The target is a rhodanese-like domain-containing protein from an unclassified Thermopetrobacter, possibly a single domain of it: MLNFFSAPGSTMSARDAHAAAKSGDIILIDIRTPNEWAKTGVPEGAKAISASDPNFLARLNELTGGDQKKKIAVICATGGRSGQVSQALRQYGWENVIDVSEGVMGNMSAPGWARSGLPLAPFNG

The starting binder is a nanobody, numbered sequentially along its chain: DVQLQASGGGSVQAGGSLRLSCVASQNLSIFFDVGWYRQVPGSQRERVALISGGRTSYAGSVEGRFTISRDNAKNSIYLQMNNLKPEDSAVYYCRAALFRDYWGQGTQVTVSS

Backbone model:
């Protein structure tokens, strides 16, 4: 009983994530590293909080007021890290986590934020 | 790069206990999968215990006897091993992974009859 399989988590395209972040319907988080942000910029409307940051939950609580029902979308470079992070956040009790699985740079399944022509903001450090 | 330093191995009689420690070179976020694996010469490395997304899991052969924990303030991962059996003798490796794998150098556990 302790071991059961969950249904796959929610995903969202880069275009839908951009529109939803712009309208305020989601909080979009770029979980890549500062070096990656410096190289490409950050998806417009996203908050840059690295998955490797030990203060990730504290920053997320600041953004959400601690409300685990807020809609959160995570994006990384190609979808690997964001898949792992979204699953972990759900296990920590976040009810509305969305994986932008095509990432900033894309993968074999989709072009990603950058190659879809979506805007990137400069990262100022 | 994350570097992991494993320690706490040694020799113990069957029925005894040991506590393994693994110290990371930098703070690990909660999103790292962390675990302990073991290997005897000539065999593949096998998973012993894992923390993933705040959930723990164990190999069936150690369940109820071993406990994995992590202390993020000390950048440390632990394996408490109770009621040790000769079959538990192996080199134990800690692992941390966020997409990429990082491995400790191993610590030898020897359980004598």
């Amino acid at each position: 009983m302790l071991n059961f399989f969950s249904a796959p988590g929610s995903t969202m395209s880069a275009r839908d994530a951009h529109a939803a972040a712009k309208s305020g319907d989601i909080i979009l988080i770029d979980i890549r590293t500062p070096n990656e942000w410096a190289k490409t910029g950050v998806p417009e409307g996203a908050k840059a909080i690295s998955a490797s940051d030990p203060n990730f939950l504290a920053r997320l609580n600041e953004l959400t007021g601690g409300d685990q029902k807020k809609k959160i979308a995570v994006i990384c470079a190609t979808g690997g890290r964001s898949g792992q992070v979204s699953q972990a956040l759900r296990q920590y009790g976040w009810e509305n986590v969305i994986d932008v699985s095509e990432g900033v740079m894309g993968n074999m399944s989709a072009p990603g934020w950058a190659r879809s022509g979506l805007p990137l903001a400069p990262f100022n450090g | 790069d994350v570097q992991l330093q494993a320690s706490g191995g040694g020799s113990v009689q069957a029925g005894g206990s040991l506590r393994l420690s693994c110290v990371a070179s930098q703070n690990l976020s909660i999103f790292f999968d962390v675990g302990w694996y073991r290997q005897v010469p000539g065999s593949q490395r096998e998973r012993v215990a894992l923390i993933s997304g705040g959930r723990t899991s164990y190999a069936g052969s150690v369940e109820g006897r071993f406990t994995i924990s992590r202390d993020n303030a000390k950048n440390s991962i632990y394996l408490q091993m109770n009621n040790l059996k000769p079959e538990d003798s192996a080199v134990y490796y800690c692992r941390a992974a966020l997409f990429r794998d990082y491995w400790g150098q191993g610590t030898q556990v020897t359980v004598s009859s």

Every structure and binding effect described here is computed, not measured.

Q: What happens when the binder carries S29Y and R55Y?

A: The pair is predicted to diminish binding sharply. Binder S29, in CDR1, hydrogen-bonds to the backbone of target A51 and rests against target S52, while R55, in CDR2, lies against target Q91. With tyrosines in their place, no reliable pose emerges. A large ring may not fit where serine sits, though either change could be responsible. The starting sequence remains the working design.

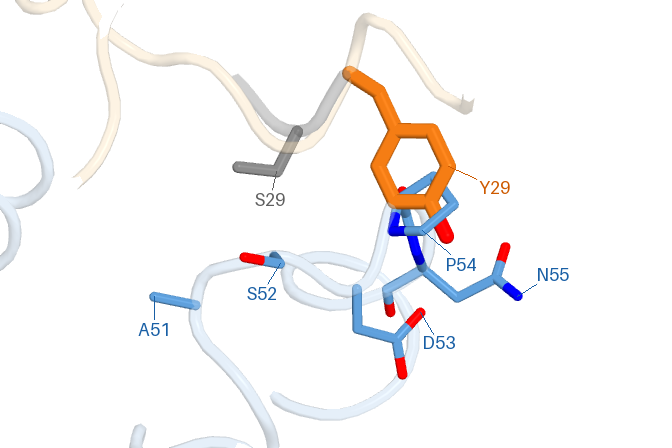
S29Y, overlaid on the earlier pose near target A51, S52 and P54, with the old side chain gray, the new one orange and target residues blue. Dashes in these pictures mark polar contacts in a single prediction; a bond that most other predictions lack is treated as absent in the text.

Q: How do S29D and R55K fare?

A: They are predicted to be very harmful, leaving the binder's placement uncertain. Lysine keeps the positive charge beside target Q91, but aspartate cannot donate a hydrogen bond as serine does, which may cost the link to target A51.

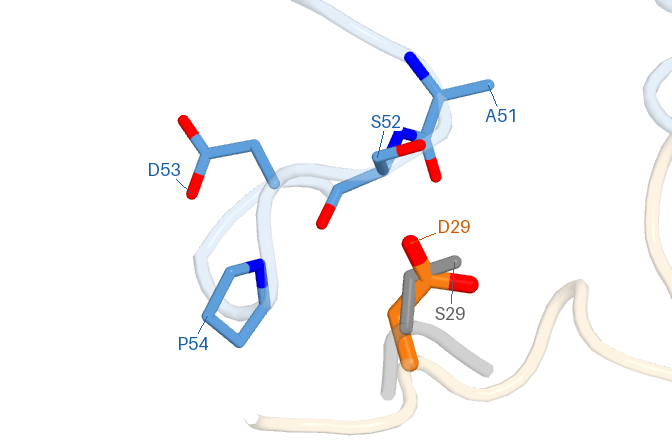
S29D, overlaid on the earlier pose beside target A51, S52 and D53.

Q: What is the effect of I30L with D33G?

A: This CDR1 pair is predicted to diminish binding greatly, and no dependable complex is modelled. Binder I30 nestles against target L57 and Y92, whereas D33 only grazes target Q84. Leucine is just as hydrophobic but branches differently, and glycine adds flexibility, so either fit or loop shape could suffer.

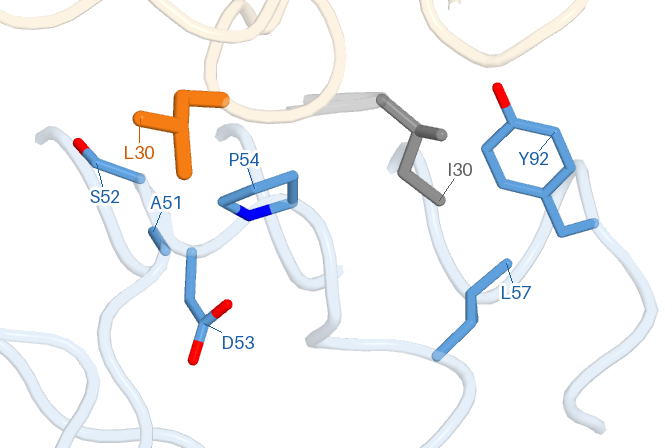
I30L, overlaid on the earlier pose near target P54, L57 and Y92.

Q: What if S29D is combined with S52P in the binder's CDR2?

A: The variant is predicted to be very harmful and has no trustworthy pose. It again removes the hydroxyl facing target A51. Binder S52 hardly reaches target Q91, but a proline there could distort CDR2.

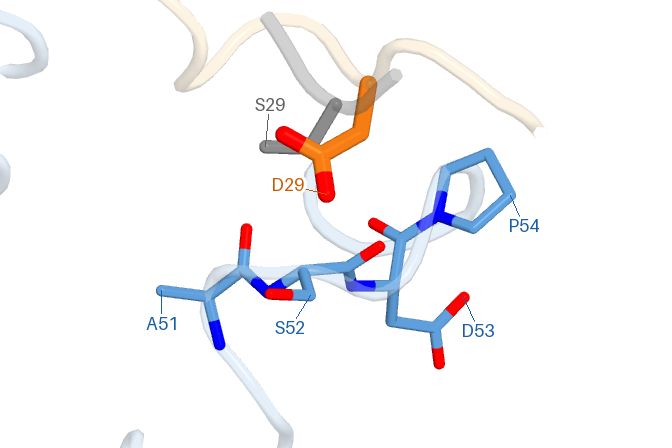
S29D, superimposed on the earlier pose alongside target residues A51 to P54.

Q: How does the binder respond to N27Y and F31Y?

A: These CDR1 changes are predicted to diminish binding steeply, with no clear docking position. Binder N27 touches target P54, and F31 sits in a hydrophobic pocket of target A51, F56, V85, A88 and L89. Tyrosine would push a hydroxyl into that pocket, a plausible penalty, although N27Y may contribute.

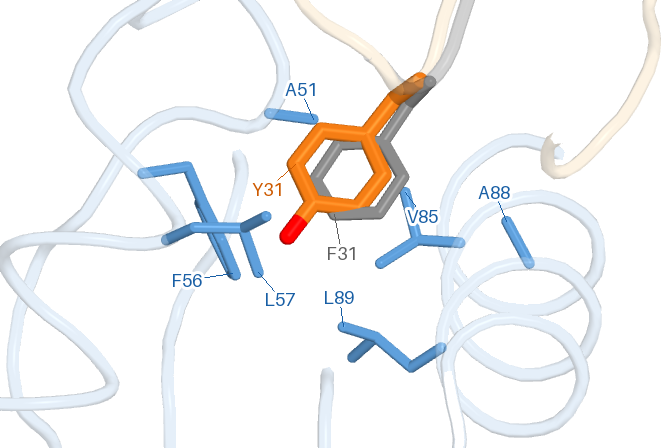
F31Y, overlaid on the earlier pose among target A51, F56, V85, A88 and L89.

Q: What do F31E and G53Q do?

A: Together they are predicted to be very harmful, and the model cannot place the binder reliably. Glutamate would bury a charge in the nonpolar pocket that holds F31. Binder G53, in CDR2, skims target A88, Q91 and Y92, where glutamine may be short of room.

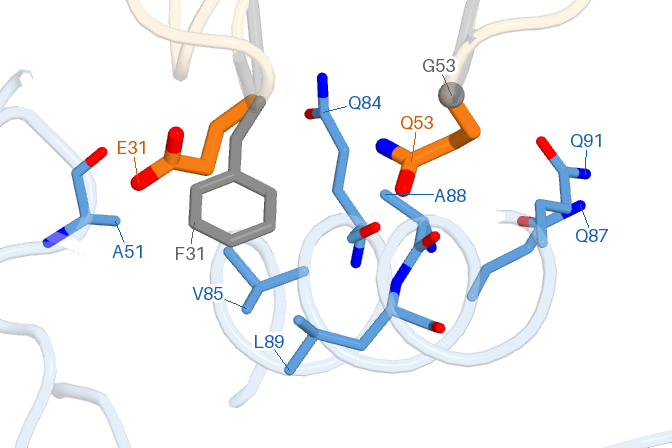
F31E and G53Q, overlaid on the earlier pose near target V85, A88, L89 and Q91.

Q: What comes of pairing S29Y with F99N?

A: The changes are predicted to diminish binding heavily, giving no credible pose. Binder F99, in CDR3, lies against target G80 and R81, and its backbone hydrogen-bonds to target Q84. Asparagine gives up the ring, but S29Y has already appeared in a large predicted loss, so F99N cannot be judged separately.

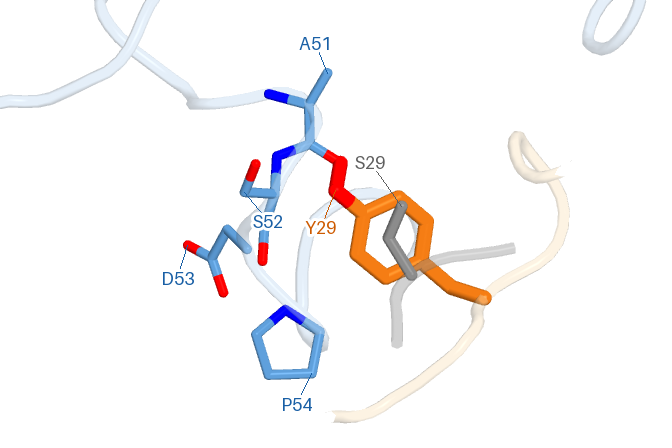
S29Y beside target A51, S52, D53 and P54.

Q: How do D33E and A97L compare with the working design?

A: They are predicted to be harmless, with no real gain. Binder D33 brushes target Q84, and the backbone of A97, in CDR3, hydrogen-bonds to it. Neither replacement keeps a lasting contact. Binder F31 also loses its backbone bond to Q84, while F99 gains contact with target A51. This edge of the interface seems able to adjust, but the changes are not carried forward.

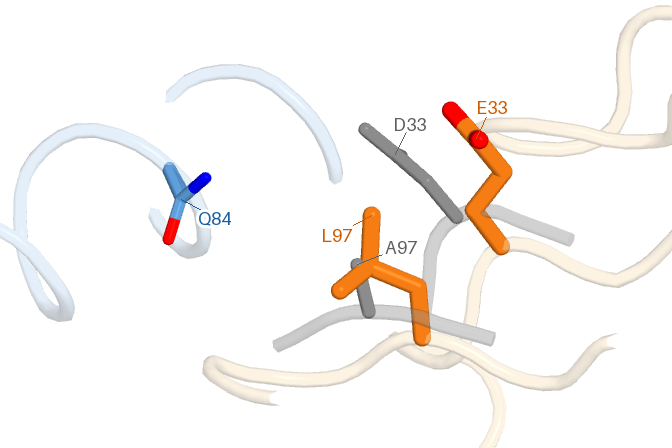
A97L and D33E near target Q84.

Q: What is the result of I30L with F31M?

A: This variant is predicted to be very harmful, and its pose is unresolved. Both side chains stay hydrophobic, which suggests that shape also matters around target L57, Y92 and F56. Flexible methionine may fill the pocket less well than a flat ring.

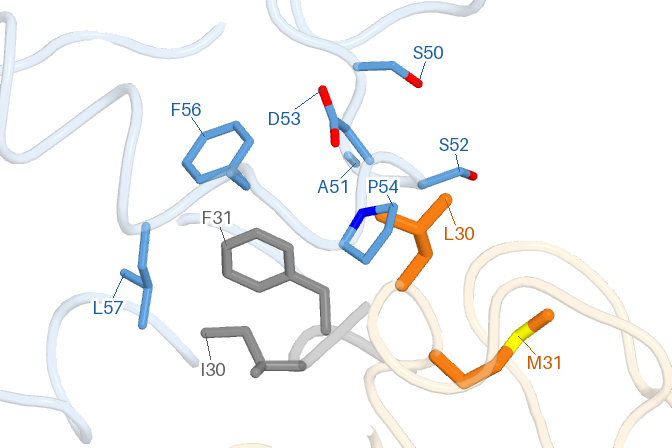
F31M and I30L, overlaid on the earlier pose near target A51, F56 and L57.

Q: What about S29L with F31V?

A: Here the changes are predicted to diminish binding severely, with no convincing binding mode. Leucine cannot make the side-chain hydrogen bond to target A51, and valine probably leaves much of the F31 pocket empty.

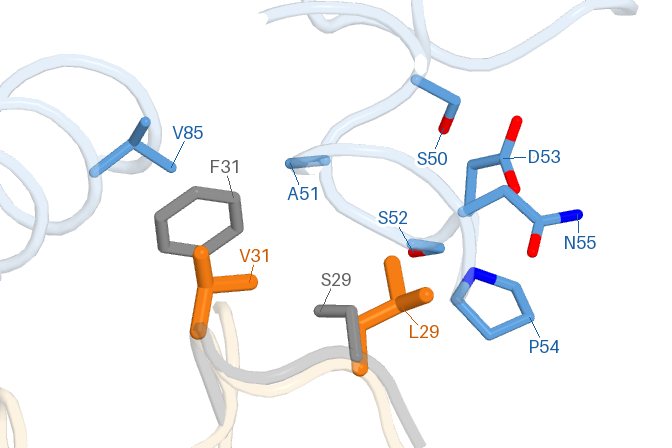
F31V and S29L, overlaid on the earlier pose near target A51, S52 and V85.

Q: How does the combination of I30F and D33L perform?

A: It is predicted to be very harmful, and the binder finds no settled position. Phenylalanine may be too bulky for the place I30 occupies against target L57 and Y92. Leucine also replaces a charge near polar target Q84 with a nonpolar group.

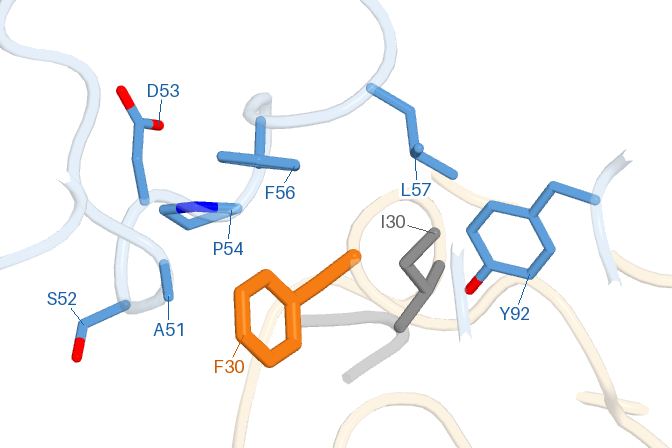
I30F near target F56, L57 and Y92.

Q: What follows from A97S and F99Q?

A: This CDR3 pair is predicted to boost binding. Both positions keep their backbone hydrogen bonds to target Q84. Binder Q99 still lies against target G80 and, though it gives up packing on R81, adds a hydrogen bond to target T78. Binder L98 now covers R81. An amide plausibly suits this polar patch better than a ring, although S97 may share the credit. The variant becomes the working design.

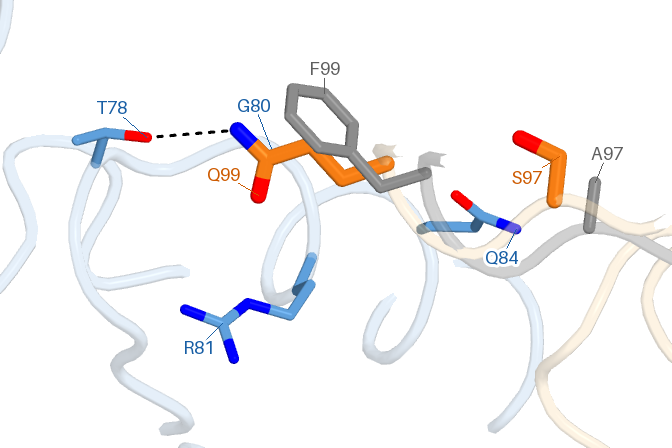
F99Q and A97S with target T78, G80, R81 and Q84.

Q: What happens on adding T56A and L98F?

A: The pair is predicted to diminish binding. Binder position 56, in CDR2, makes no lasting contact as either residue. L98 touches target R81 and Q84, and F98 extends this to A51 and V85. The backbones of binder I30 and G53 gain hydrogen bonds to target Y92 and Q91, respectively, and Q99 gains packing on R81. These added contacts do not explain the loss, and the working design stands.

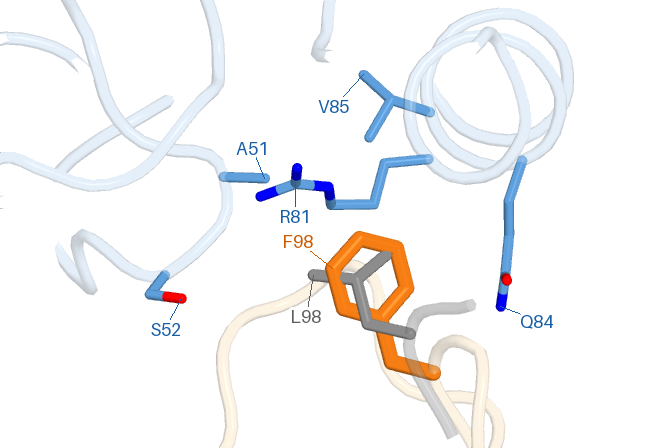
L98F near target A51, R81, Q84 and V85.

Q: What if L98F is paired with G53A?

A: The combination is predicted to be harmless, leaving binding about level. Binder A53 presses against target A88, Q91 and Y92, which glycine only skims, and F98 again reaches target A51 and V85. Among other shifts, binder R55 trades packing on target Q91 for a hydrogen bond to its backbone, and S97 loses its bond to Q84. Gains and losses may cancel. Neither change is kept.

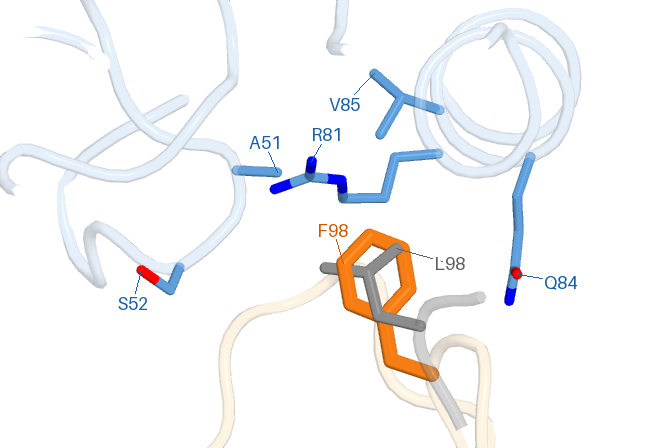
L98F alongside target A51, S52, R81, Q84 and V85.

Q: How do F31W and R55S turn out?

A: They are predicted to be very harmful, yielding no reliable complex. Tryptophan is aromatic but may overfill the pocket lined by target F56, V85 and L89. Serine is probably too short to preserve the contact of binder R55 with target Q91.

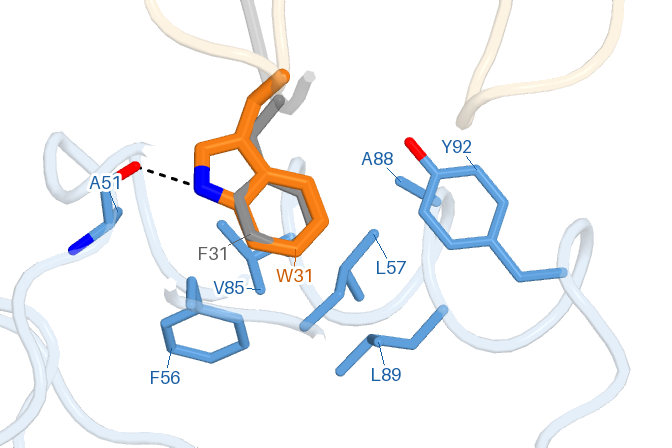
F31W among target F56, V85, A88 and L89.

Q: What do N27V and G54L bring?

A: They are predicted to be helpful. In the working design, binder N27 only grazes target P54, whereas V27 sits against its ring. In CDR2, binder G54 scarcely meets target Y92, but L54 leans on both Q91 and Y92 and hydrogen-bonds to Q91 through its backbone. Added nonpolar contact at these two edges likely outweighs the loss of the F31 backbone bond to target Q84, though the share of each change is unknown. Both join the working design.

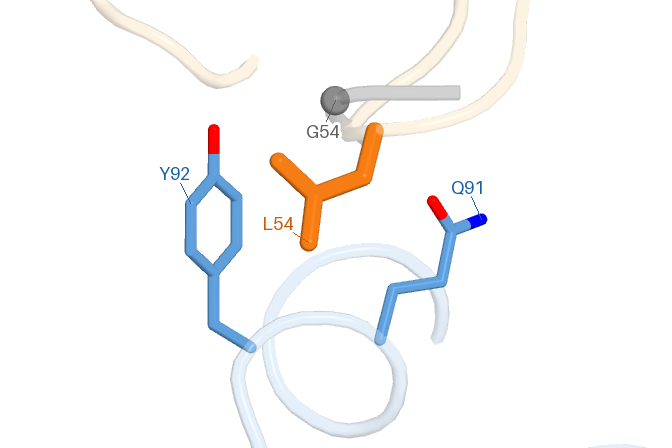
G54L beside target Q91 and Y92.

Q: What is the outcome of I30V with F32L?

A: These CDR1 changes are predicted to diminish binding greatly. Binder V30 still touches target L57 and Y92 and adds a backbone hydrogen bond to Y92. Position 32 goes from brushing target S52 to brushing Q84. The contacts do not account for so large a drop, though the smaller side chains might support the loop less well. Both are discarded.

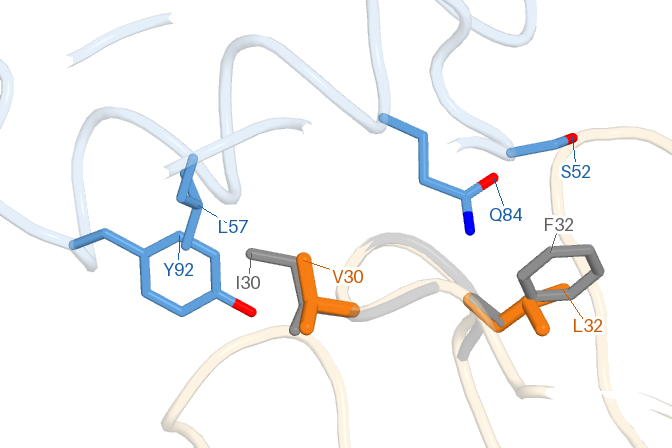
I30V and F32L near target S52, L57, Q84 and Y92.

The best design carries N27V, G54L, A97S and F99Q. It is predicted to bind far better than the start, with moderate confidence in its modelled interface: DVQLQASGGGSVQAGGSLRLSCVASQVLSIFFDVGWYRQVPGSQRERVALISGLRTSYAGSVEGRFTISRDNAKNSIYLQMNNLKPEDSAVYYCRASLQRDYWGQGTQVTVSS

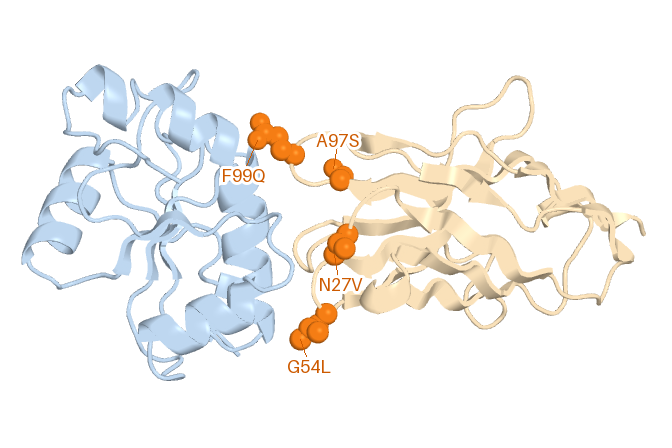
The whole final complex, with the target pale blue, the binder pale orange and the side chains that differ from the start as orange spheres.

The predictions favor keeping the binder's CDR1 core: a small hydrogen-bond donor, S29, for the backbone of target A51, I30 against target L57 and Y92, and F31 in the pocket of target A51, F56, V85, A88 and L89. Every variant altering this core brings a large predicted loss, although each carries two changes. Charge, added bulk and even conservative swaps are best avoided there. Binder R55, beside target Q91, is also safest kept, though it is only ever changed along with a core residue.

Around that core, the predictions favor nonpolar side chains at binder positions 27 and 54, covering target P54 and the Q91–Y92 surface. In CDR3, they favor S97 and Q99 together, with backbone hydrogen bonds to target Q84 and an amide reaching target T78. Leucine suffices at position 98, where a larger ring adds contacts without a predicted gain in either pairing.